# Nanobody swaps against an NTF2 family protein

A tryptophan on a helix, near a glycine-rich loop, marks this site on a nuclear transport factor 2 (NTF2) family protein from Actinomycetota. The binder is a nanobody. All structures and changes in binding here are computed, not measured.

Target: MDDQALRALSDRLEIEAVLTRYAWAIDSKTFDGLDDVFAPDAFVDYTSAGGIKGDYPEVKAWLASVLPHFPAYQHFVTNKDIDVDGDTATSRSAFYNPMAQAADGGGVSLFFVGGEYHDKLTRTDKGWRITERIEKSVWTDGNVPAAPPA

Starting nanobody: QVQLQESGGGLVQAGGSLRLTCALSERTSKFAQLGWFRQPPGKEREFVASLNTHKEETHYTDSVKGRFTISRDNAENTLYLQMNSLKTEDTAVYYCAAALFAWGFGEKYYDYWGQGTQVTVSS

Here is the predicted structure of the unmutated complex.
Amino acid sequence: MDDQALRALSDRLEIEAVLTRYAWAIDSKTFDGLDDVFAPDAFVDYTSAGGIKGDYPEVKAWLASVLPHFPAYQHFVTNKDIDVDGDTATSRSAFYNPMAQAADGGGVSLFFVGGEYHDKLTRTDKGWRITERIEKSVWTDGNVPAAPPA
Amino acid sequence: QVQLQESGGGLVQAGGSLRLTCALSERTSKFAQLGWFRQPPGKEREFVASLNTHKEETHYTDSVKGRFTISRDNAENTLYLQMNSLKTEDTAVYYCAAALFAWGFGEKYYDYWGQGTQVTVSS
């Protein structure tokens, strides 16, 4: 395998690791872990699912304020379509996100959010980082909550 | 602690104008949706207007369309309701509200509420 082929394989594996690291940081509510996913000046647009958009620090703060209200959830990031061009890359991935909420009468009810992450990435001295994420093609199933439970 | 405080209410003659102001303790961009509600005398609180802050989309109840305008100033942490061509049926306590998600228009979709400001429209 020549050096160009090895770099291409390594880049793909590293970008896949960035996408996986996102899911773990979000699902474990360790939001500082997102600093190893996003460039510090990245743009993030989560408005398709009813969220906000803006620079990464603003969106990180919003995620940290809203997601701890849900007792449990998981982000499965799959079907990754990664295209590397030198020191930049694009990624289109599917996400599937079962989420728990408090149910009337006690217990937990589930709802589901799915969609796509459309990502631009850049190689940095600390590895690959997302510079732009746009959430698209969002769908839901179950009873999406009115507001996070208190 | 997110806090909202309305001001600008008062007594106004029918046909007049009034601008309500809602001061937020956070930037408006921290909320996916902002809204105004009102409670007429002896009635349930009802939806008036909403603003999806990041898509800049607005929605209004039918009775206020063309007369009321919702807007915001992110730098000043402020939400507004400009009320023109006021009618006696607009008499109500007006509430501002903020939502972390833009998932619906009813009051159950809003996370934070002001204490209300009285608007009285005299004939």

Numbering is sequential along each chain, with no antibody scheme. Swaps are always in the binder. Each mutant is compared with the parent, the best design so far, and is dropped unless it becomes the new parent.

## 1. Y109F + D111L

In CDR3, Tyr109 rests on target Ala146, while Asp111 has no steady contact. Should the binder carry both swaps, its predicted affinity falls. No reliable pose emerges, and the lost hydroxyl and lost charge cannot be judged separately.

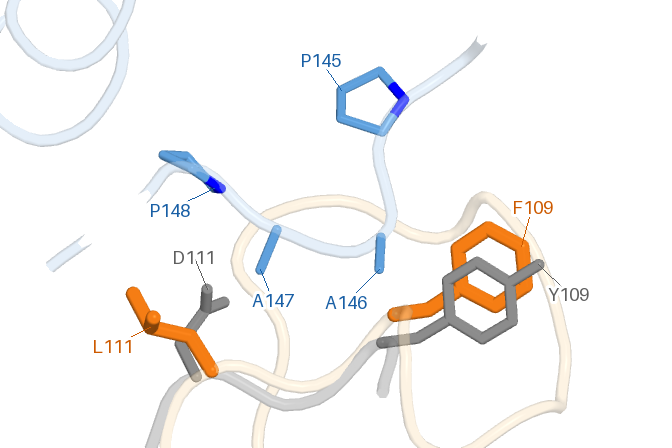
Y109F + D111L near target Pro145 to Pro148, with old side chains gray, new ones orange and target residues blue. The close-ups each come from a single predicted structure, whose polar contacts are dashed; the text goes by what most predictions agree on, which may be fewer bonds.

## 2. Q33V + H54Y

Gln33 makes no lasting contact, but CDR2's His54 lies against target Thr47, Ile52 and Lys53, hydrogen-bonding to the Lys53 backbone. Relative to the parent, modelled affinity is lowered. The complex becomes uncertain, perhaps because tyrosine cannot reproduce histidine's bond, though Q33V may contribute.

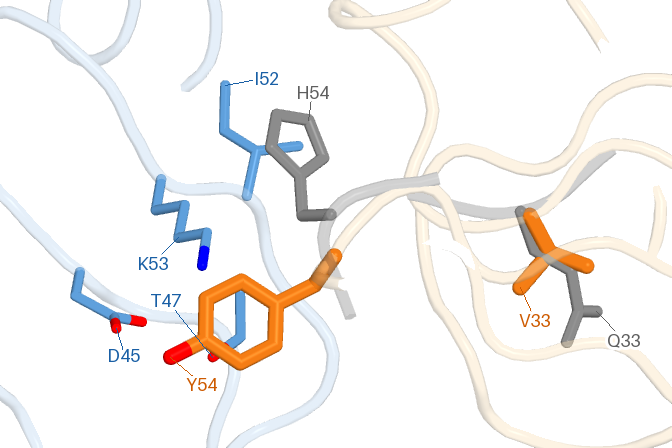
H54Y + Q33V overlaid on the parent's pose, with target Thr47, Ile52 and Lys53.

## 3. K55R

Lys55 leans on target Thr47. Mutant versus parent: the mutant is predicted to bind more weakly. It has no dependable pose. The charge is unchanged, so arginine's broader tip may be the problem.

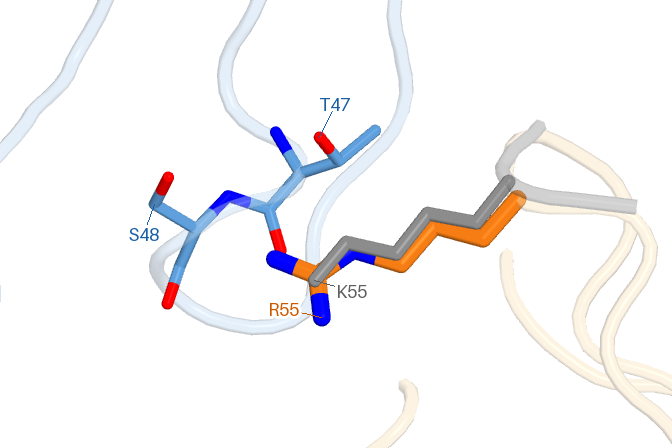
K55R beside target Thr47 and Ser48.

## 4. K30R + F101Y

CDR1's Lys30 grazes target Ile52 and Trp62, while CDR3's Phe101 packs against Gly51, Trp62, Val66 and Phe70. With both swaps, predicted affinity rises, making this the new parent.

Arg30 brushes target Glu58, Ala61, Trp62 and Ser65, and Tyr101 gains Gly50 but leaves Phe70. Attraction to Glu58 or a closer fit against the glycine loop could help, but neither swap is isolated.

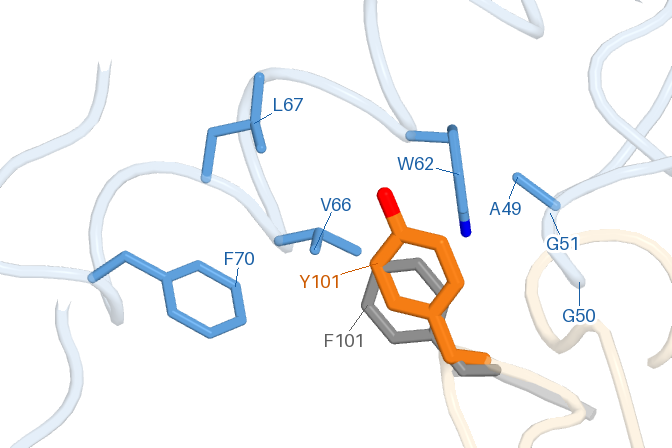
F101Y among target Gly50, Gly51, Trp62, Val66 and Phe70.

## 5. R30V

Consider valine for Arg30, which only skims the target helix around Glu58. Computed affinity is sharply lowered, and the binder cannot be placed reliably. Such light contacts hardly explain the loss, though reach or positive charge may matter.

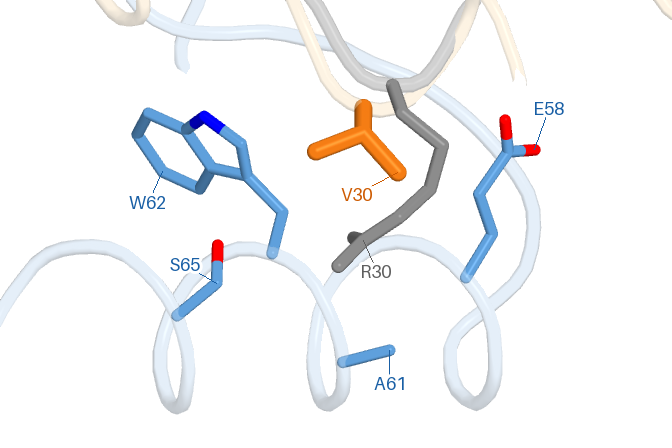
R30V facing target Glu58, Ala61, Trp62 and Ser65.

## 6. R30K + K108Y

Arg30, at the helix's edge, reverts to lysine, and tyrosine replaces Lys108, whose backbone hydrogen-bonds to that of target Ala147. The mutant is expected to bind far more weakly, with no trustworthy pose. Tyrosine could in principle keep a backbone bond, so the contacts leave the cause open.

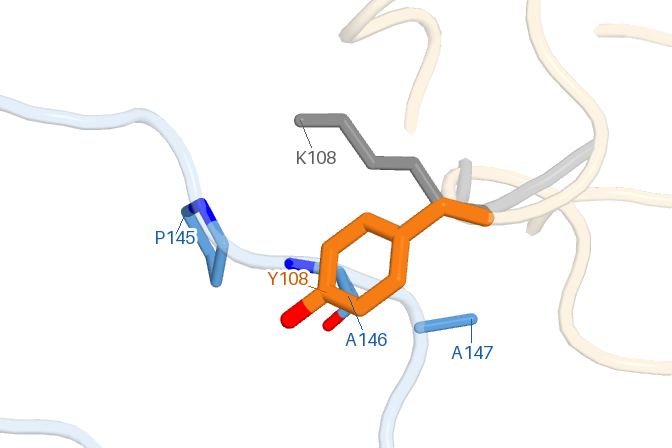
K108Y overlaid on the parent's pose, with target Pro145, Ala146 and Ala147.

## 7. Y109K

Tyr109 now lightly touches target Val144 and Pro145. Should lysine take its place, predicted affinity falls steeply. The pose is unresolved. A flexible, charged side chain probably suits this nonpolar stretch less well than a ring.

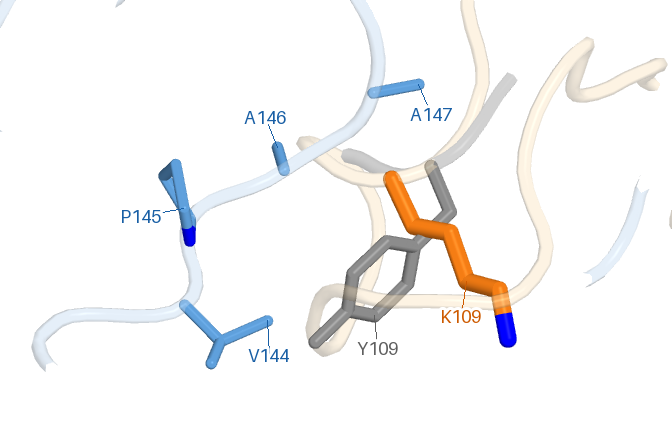
Y109K beside target Val144 to Ala147.

## 8. Y101W

Tyr101 sits against target Gly50, Gly51, Trp62 and Val66. With tryptophan here, modelled affinity is raised, and this mutant becomes the parent.

Trp101 gives up Gly51, reaches Leu67 and Phe70, and hydrogen-bonds to the Ala49 backbone. Better hydrophobic contact plausibly outweighs a loss elsewhere, the bond from the binder's His54 backbone to target Lys53.

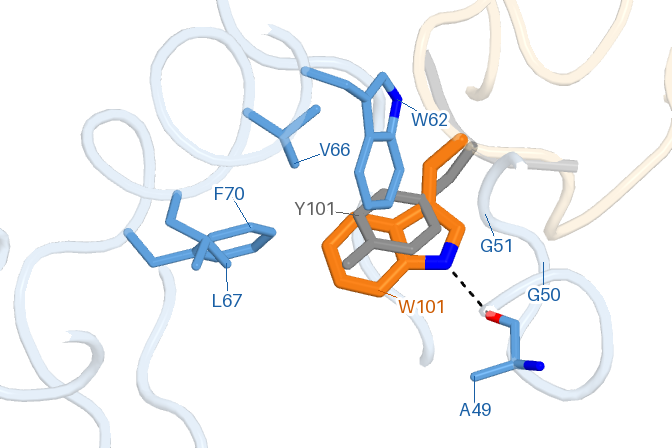
Y101W among target Ala49, Trp62, Val66, Leu67 and Phe70.

## 9. W101D

Trp101 occupies the nonpolar patch around target Trp62, Val66 and Phe70. Aspartate versus the parent: predicted binding is much weaker. No convincing complex forms, likely because a carboxylate sheds water here without finding a compensating charge.

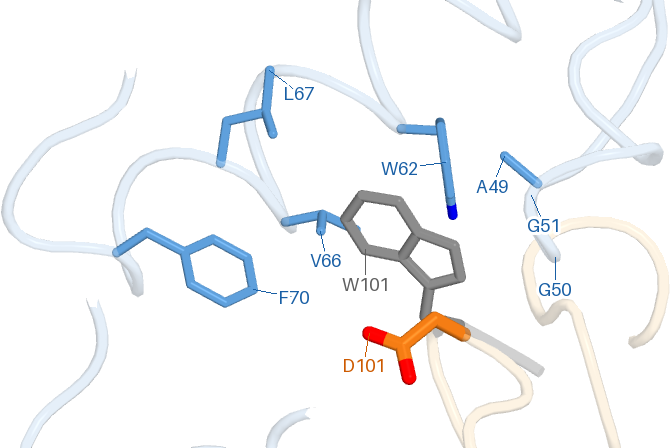
W101D overlaid on the parent's pose, with target Trp62, Val66, Leu67 and Phe70.

## 10. A32L + D111L

Ala32 packs against target Gly51, and Asp111 just reaches Ala147, Pro148 and Ala150. If both become leucine, computed affinity drops heavily and the placement is uncertain. Leu32 may crowd the glycine loop, but D111L also appears in mutant 1 and could share the blame.

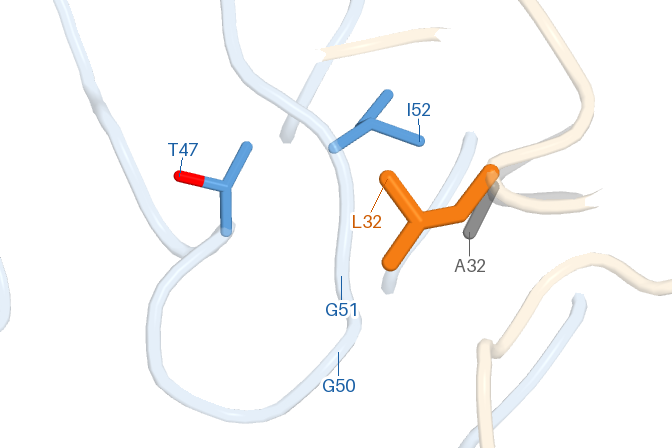
A32L overlaid on the parent's pose, with target Thr47, Gly50, Gly51 and Ile52.

## 11. F31G

Consider glycine for Phe31, which makes only glancing contact with target Ile52. Predicted affinity is greatly lowered, with no settled pose. That contact explains little, so the ring may instead support CDR1's shape.

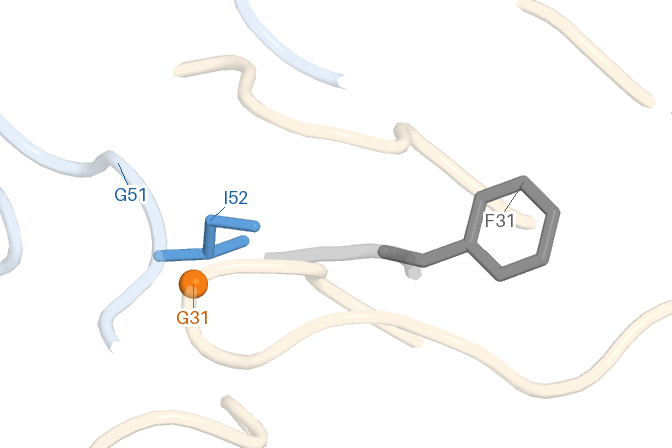
F31G overlaid on the parent's pose, with target Gly51 and Ile52.

## 12. L100F

Leu100 packs against target Val66, and its backbone hydrogen-bonds to Trp62. The phenylalanine mutant is expected to bind far more weakly than the parent. Its pose is unreliable, and a rigid ring may fit the helix poorly enough to displace that bond.

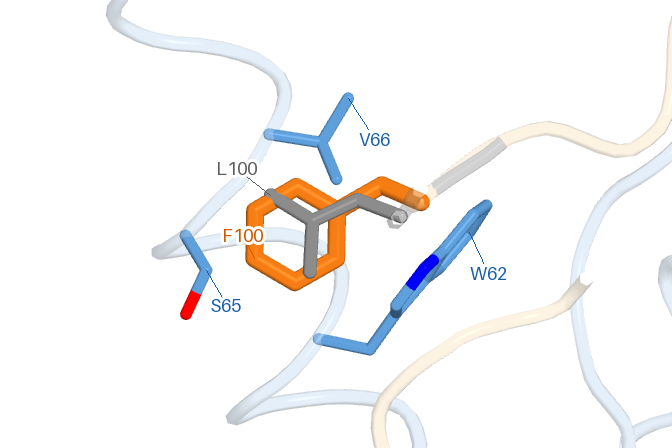
L100F against target Trp62, Ser65 and Val66.

## 13. R30E + A102P

Arg30 skirts target Ile52, Glu58, Ala61 and Trp62, while Ala102 rests on Gly50, sharing a backbone hydrogen bond. Should the binder carry both swaps, predicted affinity plunges. No firm pose remains. Glutamate could repel Glu58, and proline lacks a backbone NH to donate, so either might be responsible.

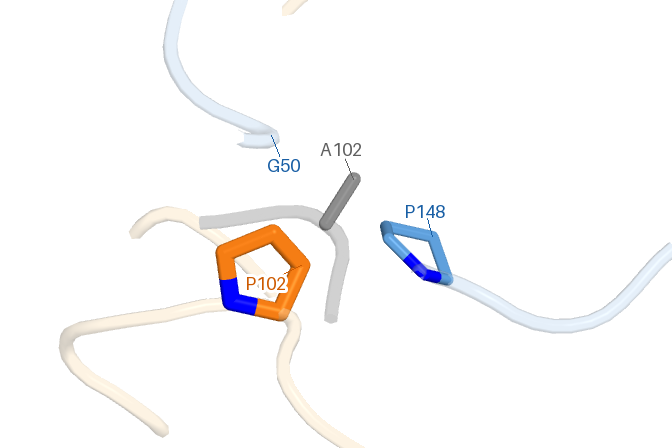
A102P near target Gly50 and Pro148.

## 14. H54F

His54 still contacts target Thr47 and Ile52 and bonds to the Lys53 backbone. With phenylalanine, modelled affinity is much lowered and the docking is doubtful. This ring cannot make the bond, which, as with tyrosine earlier, suggests that aromaticity alone is insufficient.

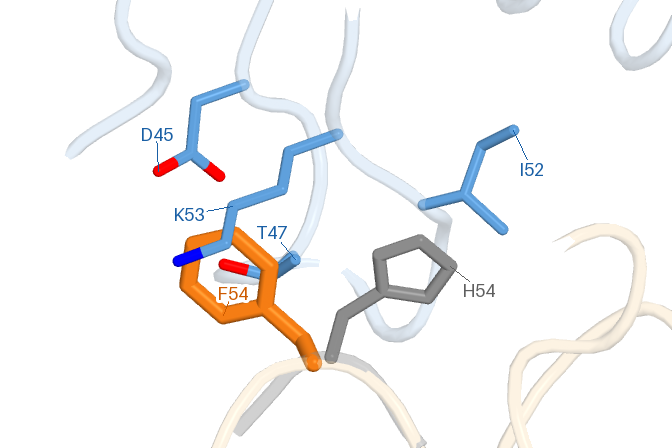
H54F overlaid on the parent's pose, with target Thr47, Ile52 and Lys53.

## 15. L100I + Y109R

Leu100 meets target Trp62 and Val66, and Tyr109 lies on Pro145. Against the parent, this mutant is predicted to bind far more weakly, without a credible pose. Arginine echoes the charge introduced in mutant 7, but isoleucine's branching near the backbone could also hurt.

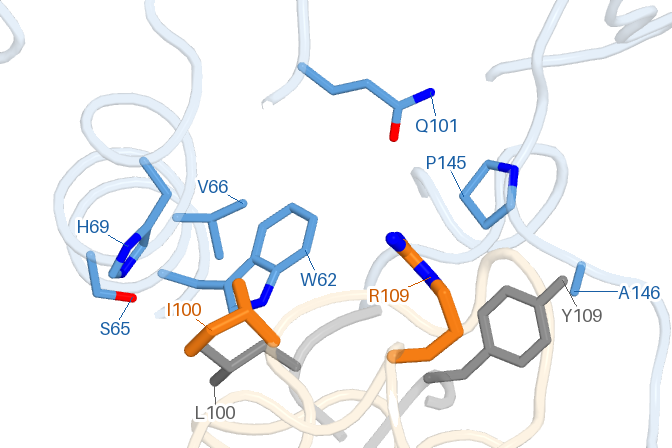
L100I + Y109R with target Trp62, Val66, Pro145 and Ala146.

## 16. T53V + W101I

The binder's Thr53 has no steady contact, while Trp101 spans target Gly50, Trp62, Val66, Leu67 and Phe70 and bonds to the Ala49 backbone. With both swaps, predicted affinity rises greatly, and the mutant is kept.

Val53 likewise makes no steady contact. Ile101 retains only Gly50, Val66 and Phe70, so the contacts alone do not explain the gain. A compact hydrophobic side chain may seat CDR3 better, or Val53 may steady CDR2, but the effects are not separated.

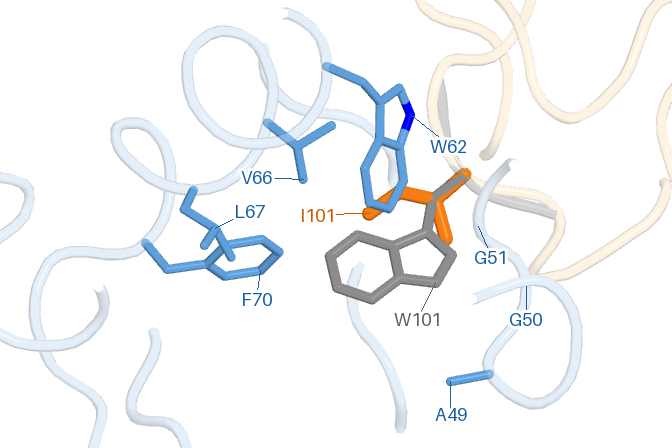
W101I among target Gly50, Trp62, Val66 and Phe70.

## What the target favors

Mutant 16 is the best overall, differing from the start by K30R + T53V + F101I. Its interface is modelled with confidence, and its predicted binding is far stronger.

Final nanobody: QVQLQESGGGLVQAGGSLRLTCALSERTSRFAQLGWFRQPPGKEREFVASLNVHKEETHYTDSVKGRFTISRDNAENTLYLQMNSLKTEDTAVYYCAAALIAWGFGEKYYDYWGQGTQVTVSS

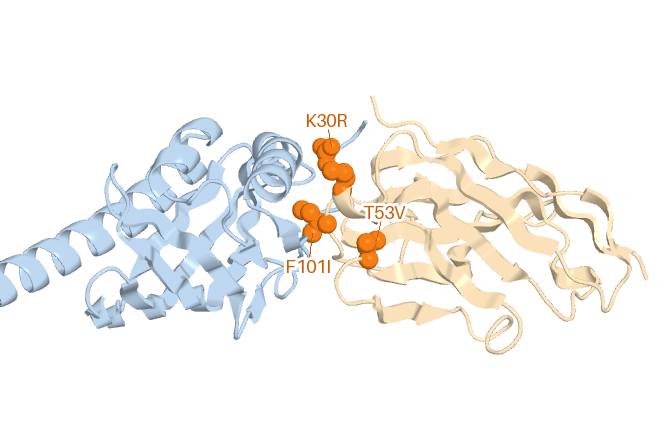
The final complex, target pale blue and binder pale orange, with side chains changed from the start as orange spheres.

The predictions favor a CDR3 that combines hydrophobic packing with backbone hydrogen bonds. Position 101 needs a hydrophobic side chain against target Val66 and Phe70, and it need not be aromatic. Around it, the binder's Leu100 bonds to Trp62, Ala102 to Gly50, and Trp103 to Ala49. Trp103, never swapped, also covers target Phe70, Phe111, Val144 and Pro145. The binder's Lys108 and Tyr109 hold the loop from Pro145 to Ala147.

In CDR2, the models favor His54 bonding to target Lys53, with Lys55 on Thr47. In CDR1, they favor keeping Arg30, Phe31 and a small residue at 32, although the evidence for 32 comes from a paired swap.

Single swaps argue against aspartate at 101, lysine at 109, phenylalanine at 54 or 100, arginine at 55, valine at 30 and glycine at 31. Even a residue with little target contact can be costly to replace in these predictions.